# Mutating a minibinder against flavodoxin

The target was a flavodoxin from Eubacteriales, one of a family of small electron carriers. Its binding site combined a largely hydrophobic helical surface with neighbouring strands and loops rich in glycine and alanine.

Target sequence: MKPVVLYASRYGHTQRYAQWLGESLGCPVWNVKGLSPASLASYDTIVLGGSLYAGCMGGLSFLTRHAKAQKWVLFTCGAADPALEVIRQNIRDNVEKALPENRRDTPLFFLRGGLDYSRLSPLHRLIMWAFHQAILKKKDLTEVDRQILNTYGKTLDFTRRETLQPIVDFLQKA

Starting 72-residue minibinder: MDEEEKRKKTKRFMLKLARIFGPFTNAYDEFEAEIDRYEASDDVSDEDMEEVEKFLNRVLTKFGIEMLNAMS

All structures and binding outcomes here were computed, not measured.

The binder initially laid helix 1 against target residues H124 to F131, while helix 3 crossed the site and ended near the target's G78, A79 and A80. Each round mutated the working design, meaning the best design so far.

## Round 1: M71Y

Against the target, the M71Y variant was predicted to perform worse than the starting design. Near the end of helix 3, tyrosine met the target's L115, Y117 and L120 just as methionine had. The contacts did not explain the loss, though a flexible chain may fit there better than a rigid ring.

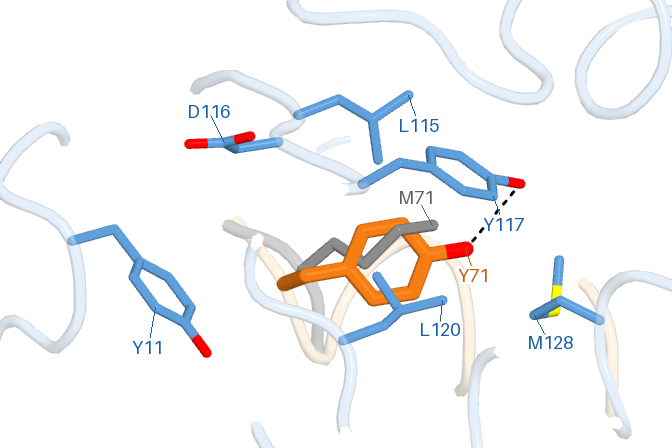
M71Y beside target L115, Y117 and L120, with the old side chain gray, the new one orange and target residues blue. Throughout, dashed lines are the polar contacts of just the one model drawn; a bond that most other predictions lack is treated as absent in the text.

## Round 2: L60M

With L60M engineered into the binder, the target was expected to find it a tighter partner. This helix 3 position kept its contact with target F131, while binder F21 gained one with target A134. Unbranched methionine may have let the neighbouring hydrophobic groups settle together. L60M entered the working design.

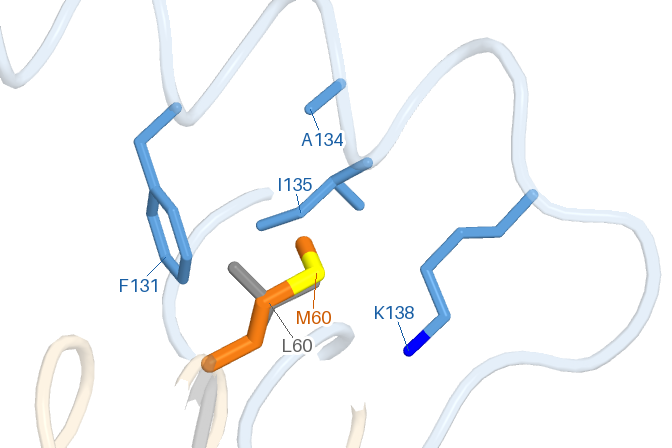
L60M with target F131, A134, I135 and K138.

## Round 3: F13Y

Compared with the working design, F13Y produced tighter predicted binding. In helix 1, phenylalanine had made no lasting target contact, and tyrosine only grazed target K137. Binder L17 and M60 gained contacts with target A134 and K138, respectively, suggesting an indirect benefit. This came despite binder K62 and E66 losing hydrogen bonds and binder E53 approaching the similarly charged target D140. The working design became F13Y/L60M.

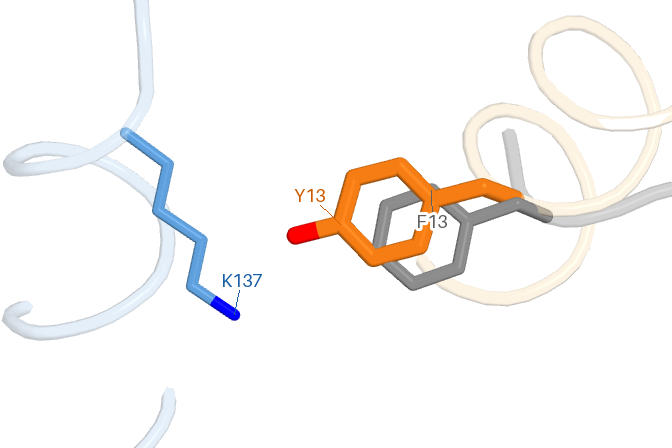
F13Y with target K137.

## Round 4: F24M

The computed verdict on F24M was reduced binding. The helix 1 phenylalanine had rested against target H124 and I127, whereas methionine reached only I127. Binder F21 also lost some packing. A flat ring probably covered this patch better.

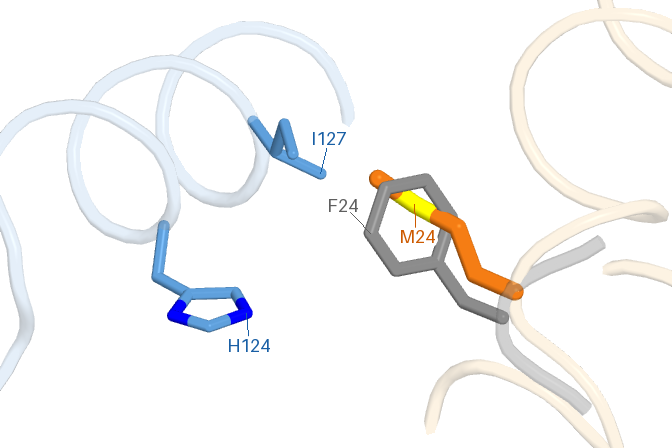
F24M with target H124 and I127.

## Round 5: F63W

For modelled binding to the target, F63W was very harmful. In helix 3, tryptophan retained phenylalanine's contacts with target I127 and F131, but both it and binder M67 lost target M128. The larger ring may have pried this hydrophobic cluster apart, and hydrogen bonds regained by binder E66 did not compensate.

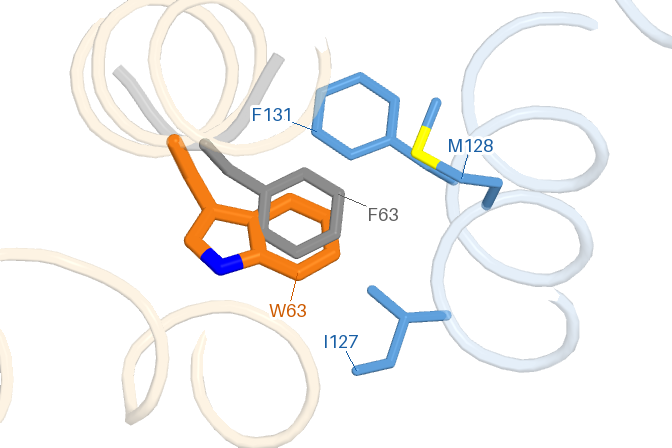
F63W with target I127, M128 and F131.

## Round 6: I65T

The I65T variant performed worse than the working design in the predictions. From helix 3, isoleucine had touched target V86, I87, N90 and V144. Smaller, more polar threonine lost both valines, suggesting that hydrophobic bulk was needed to bridge these target helices.

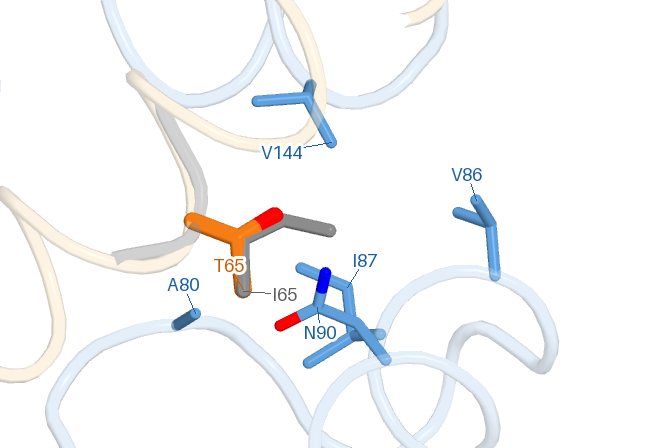
I65T with target V86, I87, N90 and V144.

## Round 7: M60L

Engineering in M60L made the binder a looser predicted partner. The restored leucine still touched target F131 but not K138, and binder F21 lost target A134. This reversal supported round 2, showing that methionine remained preferred with binder Y13 present. M60 stayed.

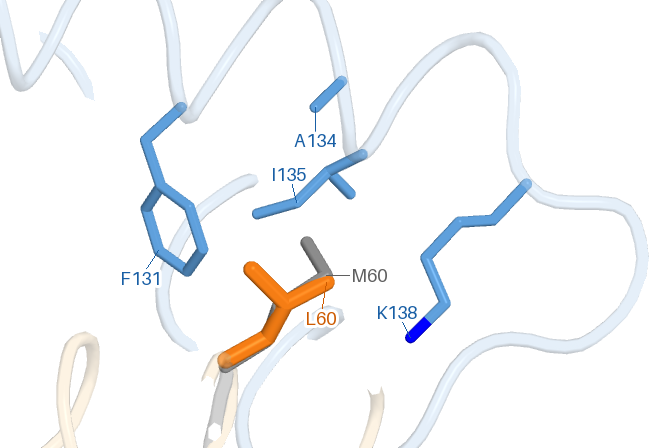
M60L with target F131, A134 and K138.

## Round 8: M71K

Relative to the working design, M71K produced much looser computed binding. Methionine had nestled among target L115, Y117, L120 and M128, of which lysine kept only L120. Placing a charge in this hydrophobic pocket was probably costly, and neighbouring binder S72 lost its hydrogen bonds to target H13 and G114.

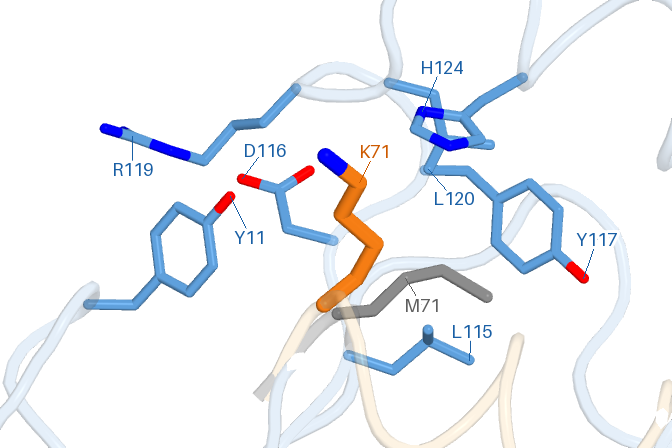
M71K with target L115, Y117 and L120.

## Round 9: S72I

The verdict on S72I was reduced predicted binding. The binder's terminal serine had hydrogen-bonded to the backbone of target G114 and, through its own backbone, to target H13. Isoleucine lost these bonds while touching target Y11, S51, G78, A79 and G114. Broader packing apparently could not replace the polar contacts.

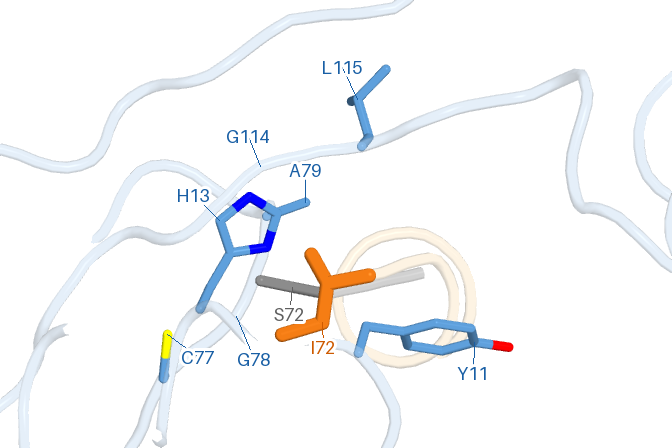
S72I with target Y11, H13, G78, A79 and G114.

## Round 10: N69A

N69A was highly detrimental to modelled binding. The helix 3 asparagine had lain against target L52, G78 and A80 and hydrogen-bonded to the backbone of A79 and A80. Alanine kept only L52, and binder S72 lost its hydrogen bonds too. The amide probably anchored the binder's whole tip.

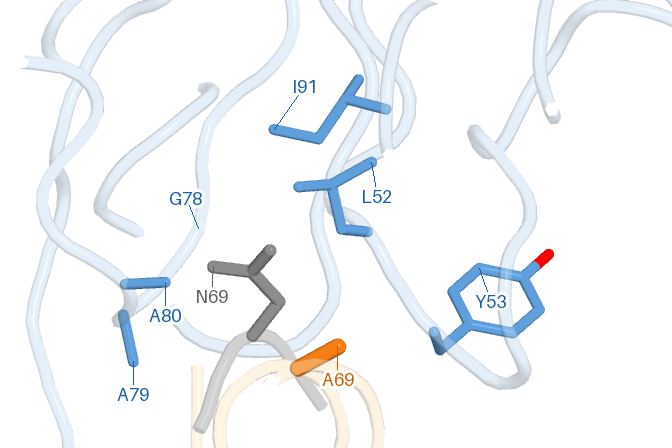
N69A with target L52, G78, A79 and A80.

## Round 11: N69V

Against the target, the N69V variant was predicted to fare far worse than the working design. Valine, close to asparagine in size but unable to make side-chain hydrogen bonds, merely brushed target L52. Binder A70 and M71 also lost target Y53 and L115, respectively. Similar bulk did not appear to be enough.

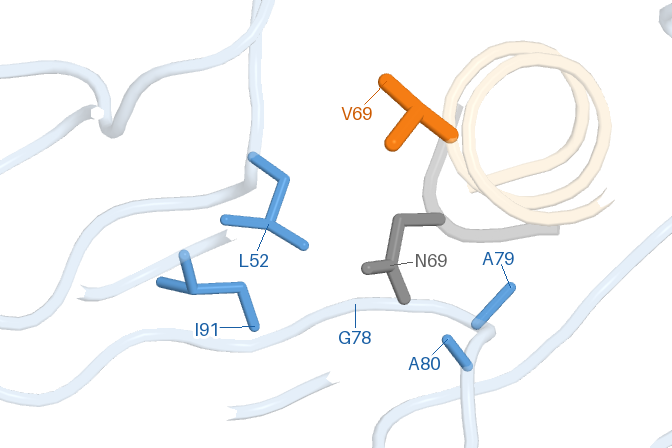
N69V with target L52, G78, A79 and A80.

## Round 12: G64M

With G64M built in, the target was expected to find the binder a looser partner. The helix 3 glycine had only skimmed target F131, V144 and I148; methionine pressed against these as well as I135 and D145. However, binder L17 lost target A134, and binder F21 lost target I127 and A130. The added bulk may have wedged helix 1 away.

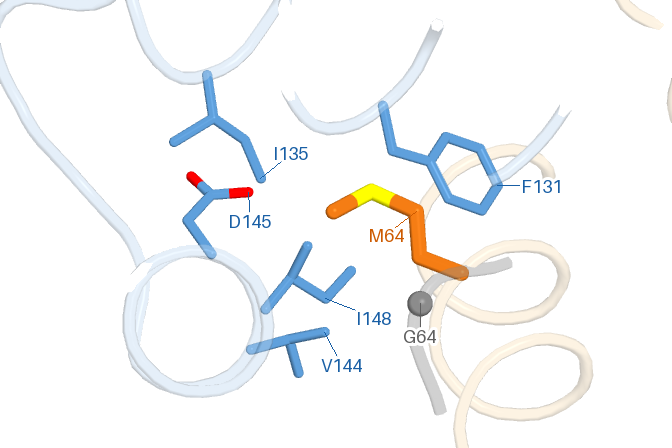
G64M with target F131, I135, V144, D145 and I148.

## Round 13: N69I

Compared with the working design, N69I gave much weaker modelled binding. Isoleucine touched target L52 and Y53 but gave up the bonds to the A79 and A80 backbone, and binder S72 lost its hydrogen bonds. A hydrocarbon side chain probably left the target loop's polar groups without partners.

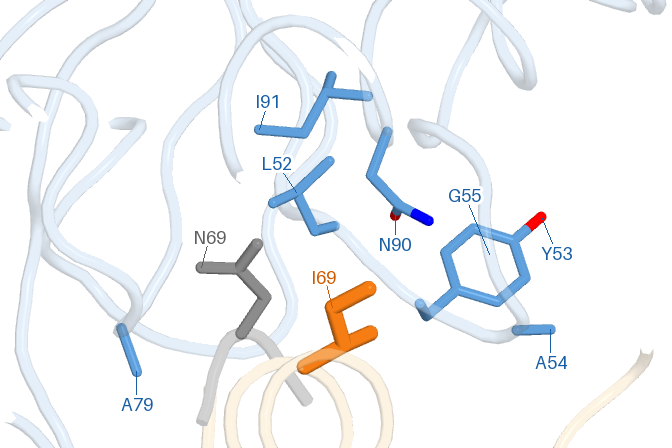
N69I with target L52, Y53 and A79.

## Round 14: N69H

The predicted verdict on N69H was reduced binding. Histidine lay against target L52 and I91 without reproducing asparagine's hydrogen bonds. The penalty was milder than for alanine, valine or isoleucine, perhaps because histidine is polar or because binder M71 gained a backbone hydrogen bond with target D116.

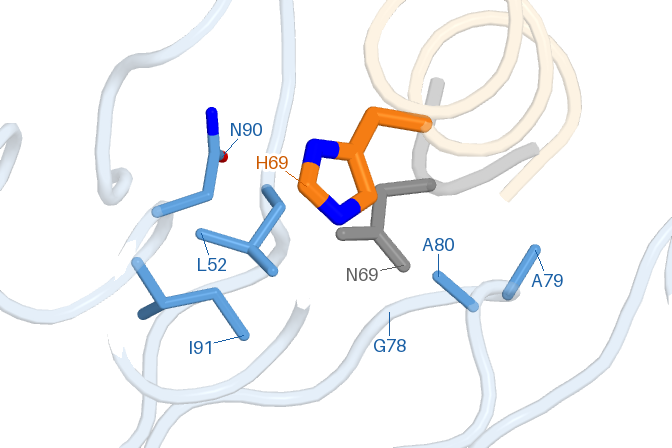
N69H with target L52, A79, A80 and I91.

## Round 15: N26E

For computed binding, N26E was harmful. In the loop after helix 1, asparagine had hydrogen-bonded to target N94, whereas glutamate made only glancing contact with target A54 and N94. Binder N69 also lost its bond to target A79, so the cost may have extended beyond the mutated loop.

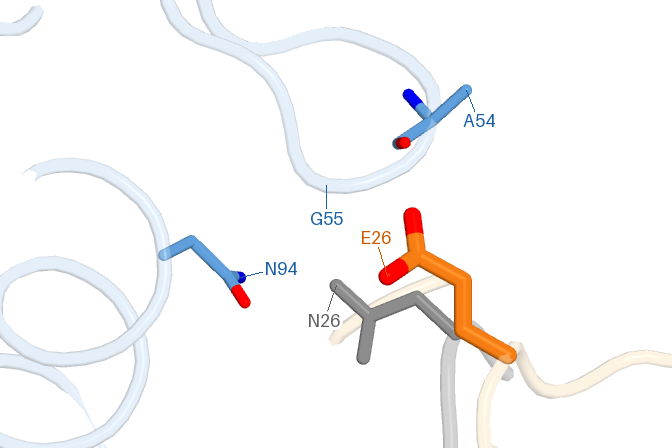
N26E with target A54, G55 and N94.

## Round 16: F21A

The F21A variant performed far worse than the working design in the predictions. The helix 1 ring had spanned target I127, A130, F131 and A134, while alanine reached only F131. Binder Y13 and L17 picked up other contacts, suggesting that the helix shifted once the ring was gone.

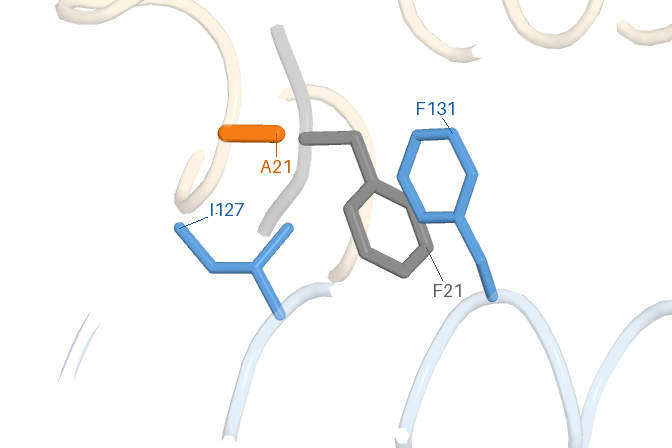
F21A with target I127 and F131, the old binder overlaid on the new pose.

## Round 17: F21V

Introducing F21V was predicted to give the target a much looser partner. Valine held no persistent target contact, and binder L17 and F24 lost target A134 and I127, respectively. Short, branched and a relatively poor helix former, valine probably could not support this face of helix 1.

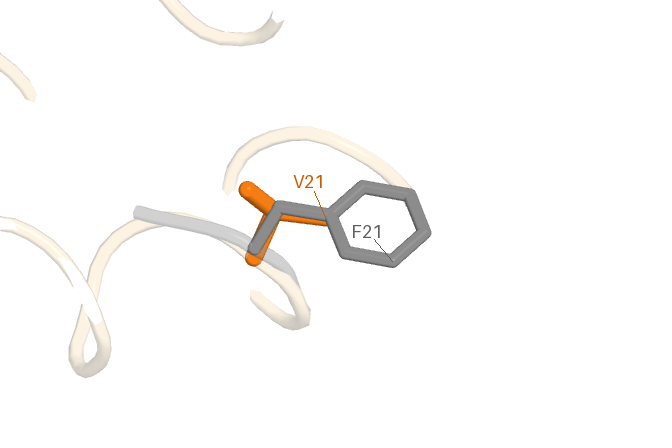
F21V with the old binder overlaid on the new pose and no target residue near enough to draw.

## Round 18: F21L

Set against the working design, F21L produced far looser computed binding. Leucine also found no stable contact, while binder L17 lost target A134 and binder N57 lost its hydrogen bond to target K138. Hydrophobicity alone seemed insufficient without phenylalanine's reach and flat face.

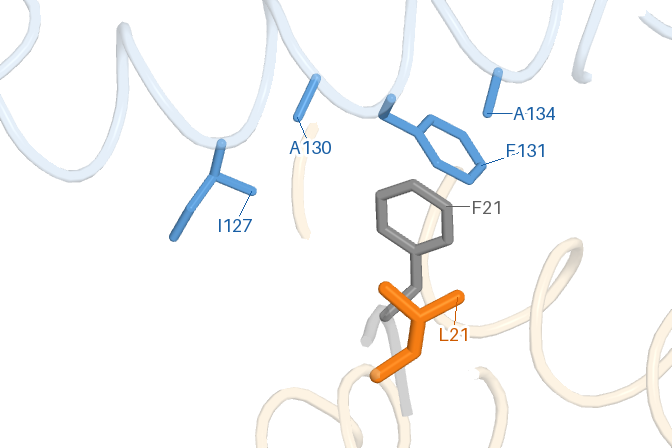
F21L with target I127, A130, F131 and A134.

## The final design

The best design overall was F13Y/L60M, which was predicted to bind far better than the starting binder and had a confidently modelled interface.

Final sequence: MDEEEKRKKTKRYMLKLARIFGPFTNAYDEFEAEIDRYEASDDVSDEDMEEVEKFLNRVMTKFGIEMLNAMS

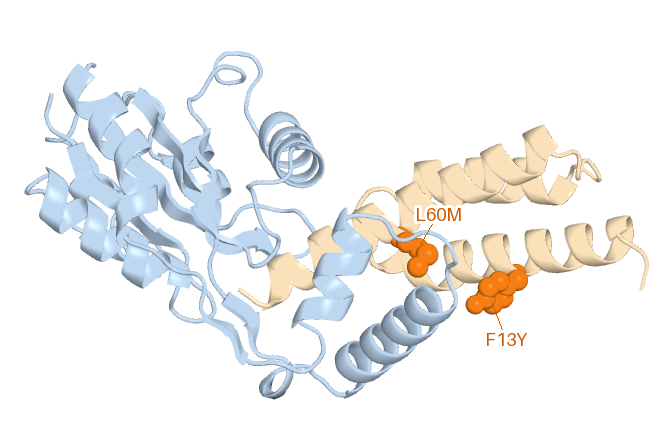
The final complex, with the target pale blue, the binder pale orange and the F13Y/L60M side chains as orange spheres.

## What this target wants from a binder

The predictions favored closely fitted hydrophobic packing on the target helix running from H124 to A134. Phenylalanine was preferred at binder positions 21, 24 and 63, with large penalties for smaller aliphatic residues at 21 and for tryptophan at 63. Methionine at 60 and tyrosine at 13 improved the design, apparently in part through the packing of nearby residues.

At the binder's tip, the predictions favored asparagine at 69 and serine at 72, both hydrogen-bonded to the target backbone, with methionine at 71 in the adjacent hydrophobic pocket. Elsewhere on the binder, they favored hydrophobic isoleucine at 65 and asparagine at 26, the latter paired with target N94.

The changes to avoid were nonpolar replacements at 69 or 72, histidine at 69, lysine or tyrosine at 71, threonine at 65, glutamate at 26 and methionine in place of glycine at 64. Extra contact at one position did not improve predicted binding when it came at the expense of the aromatic packing or the hydrogen bonds at the tip.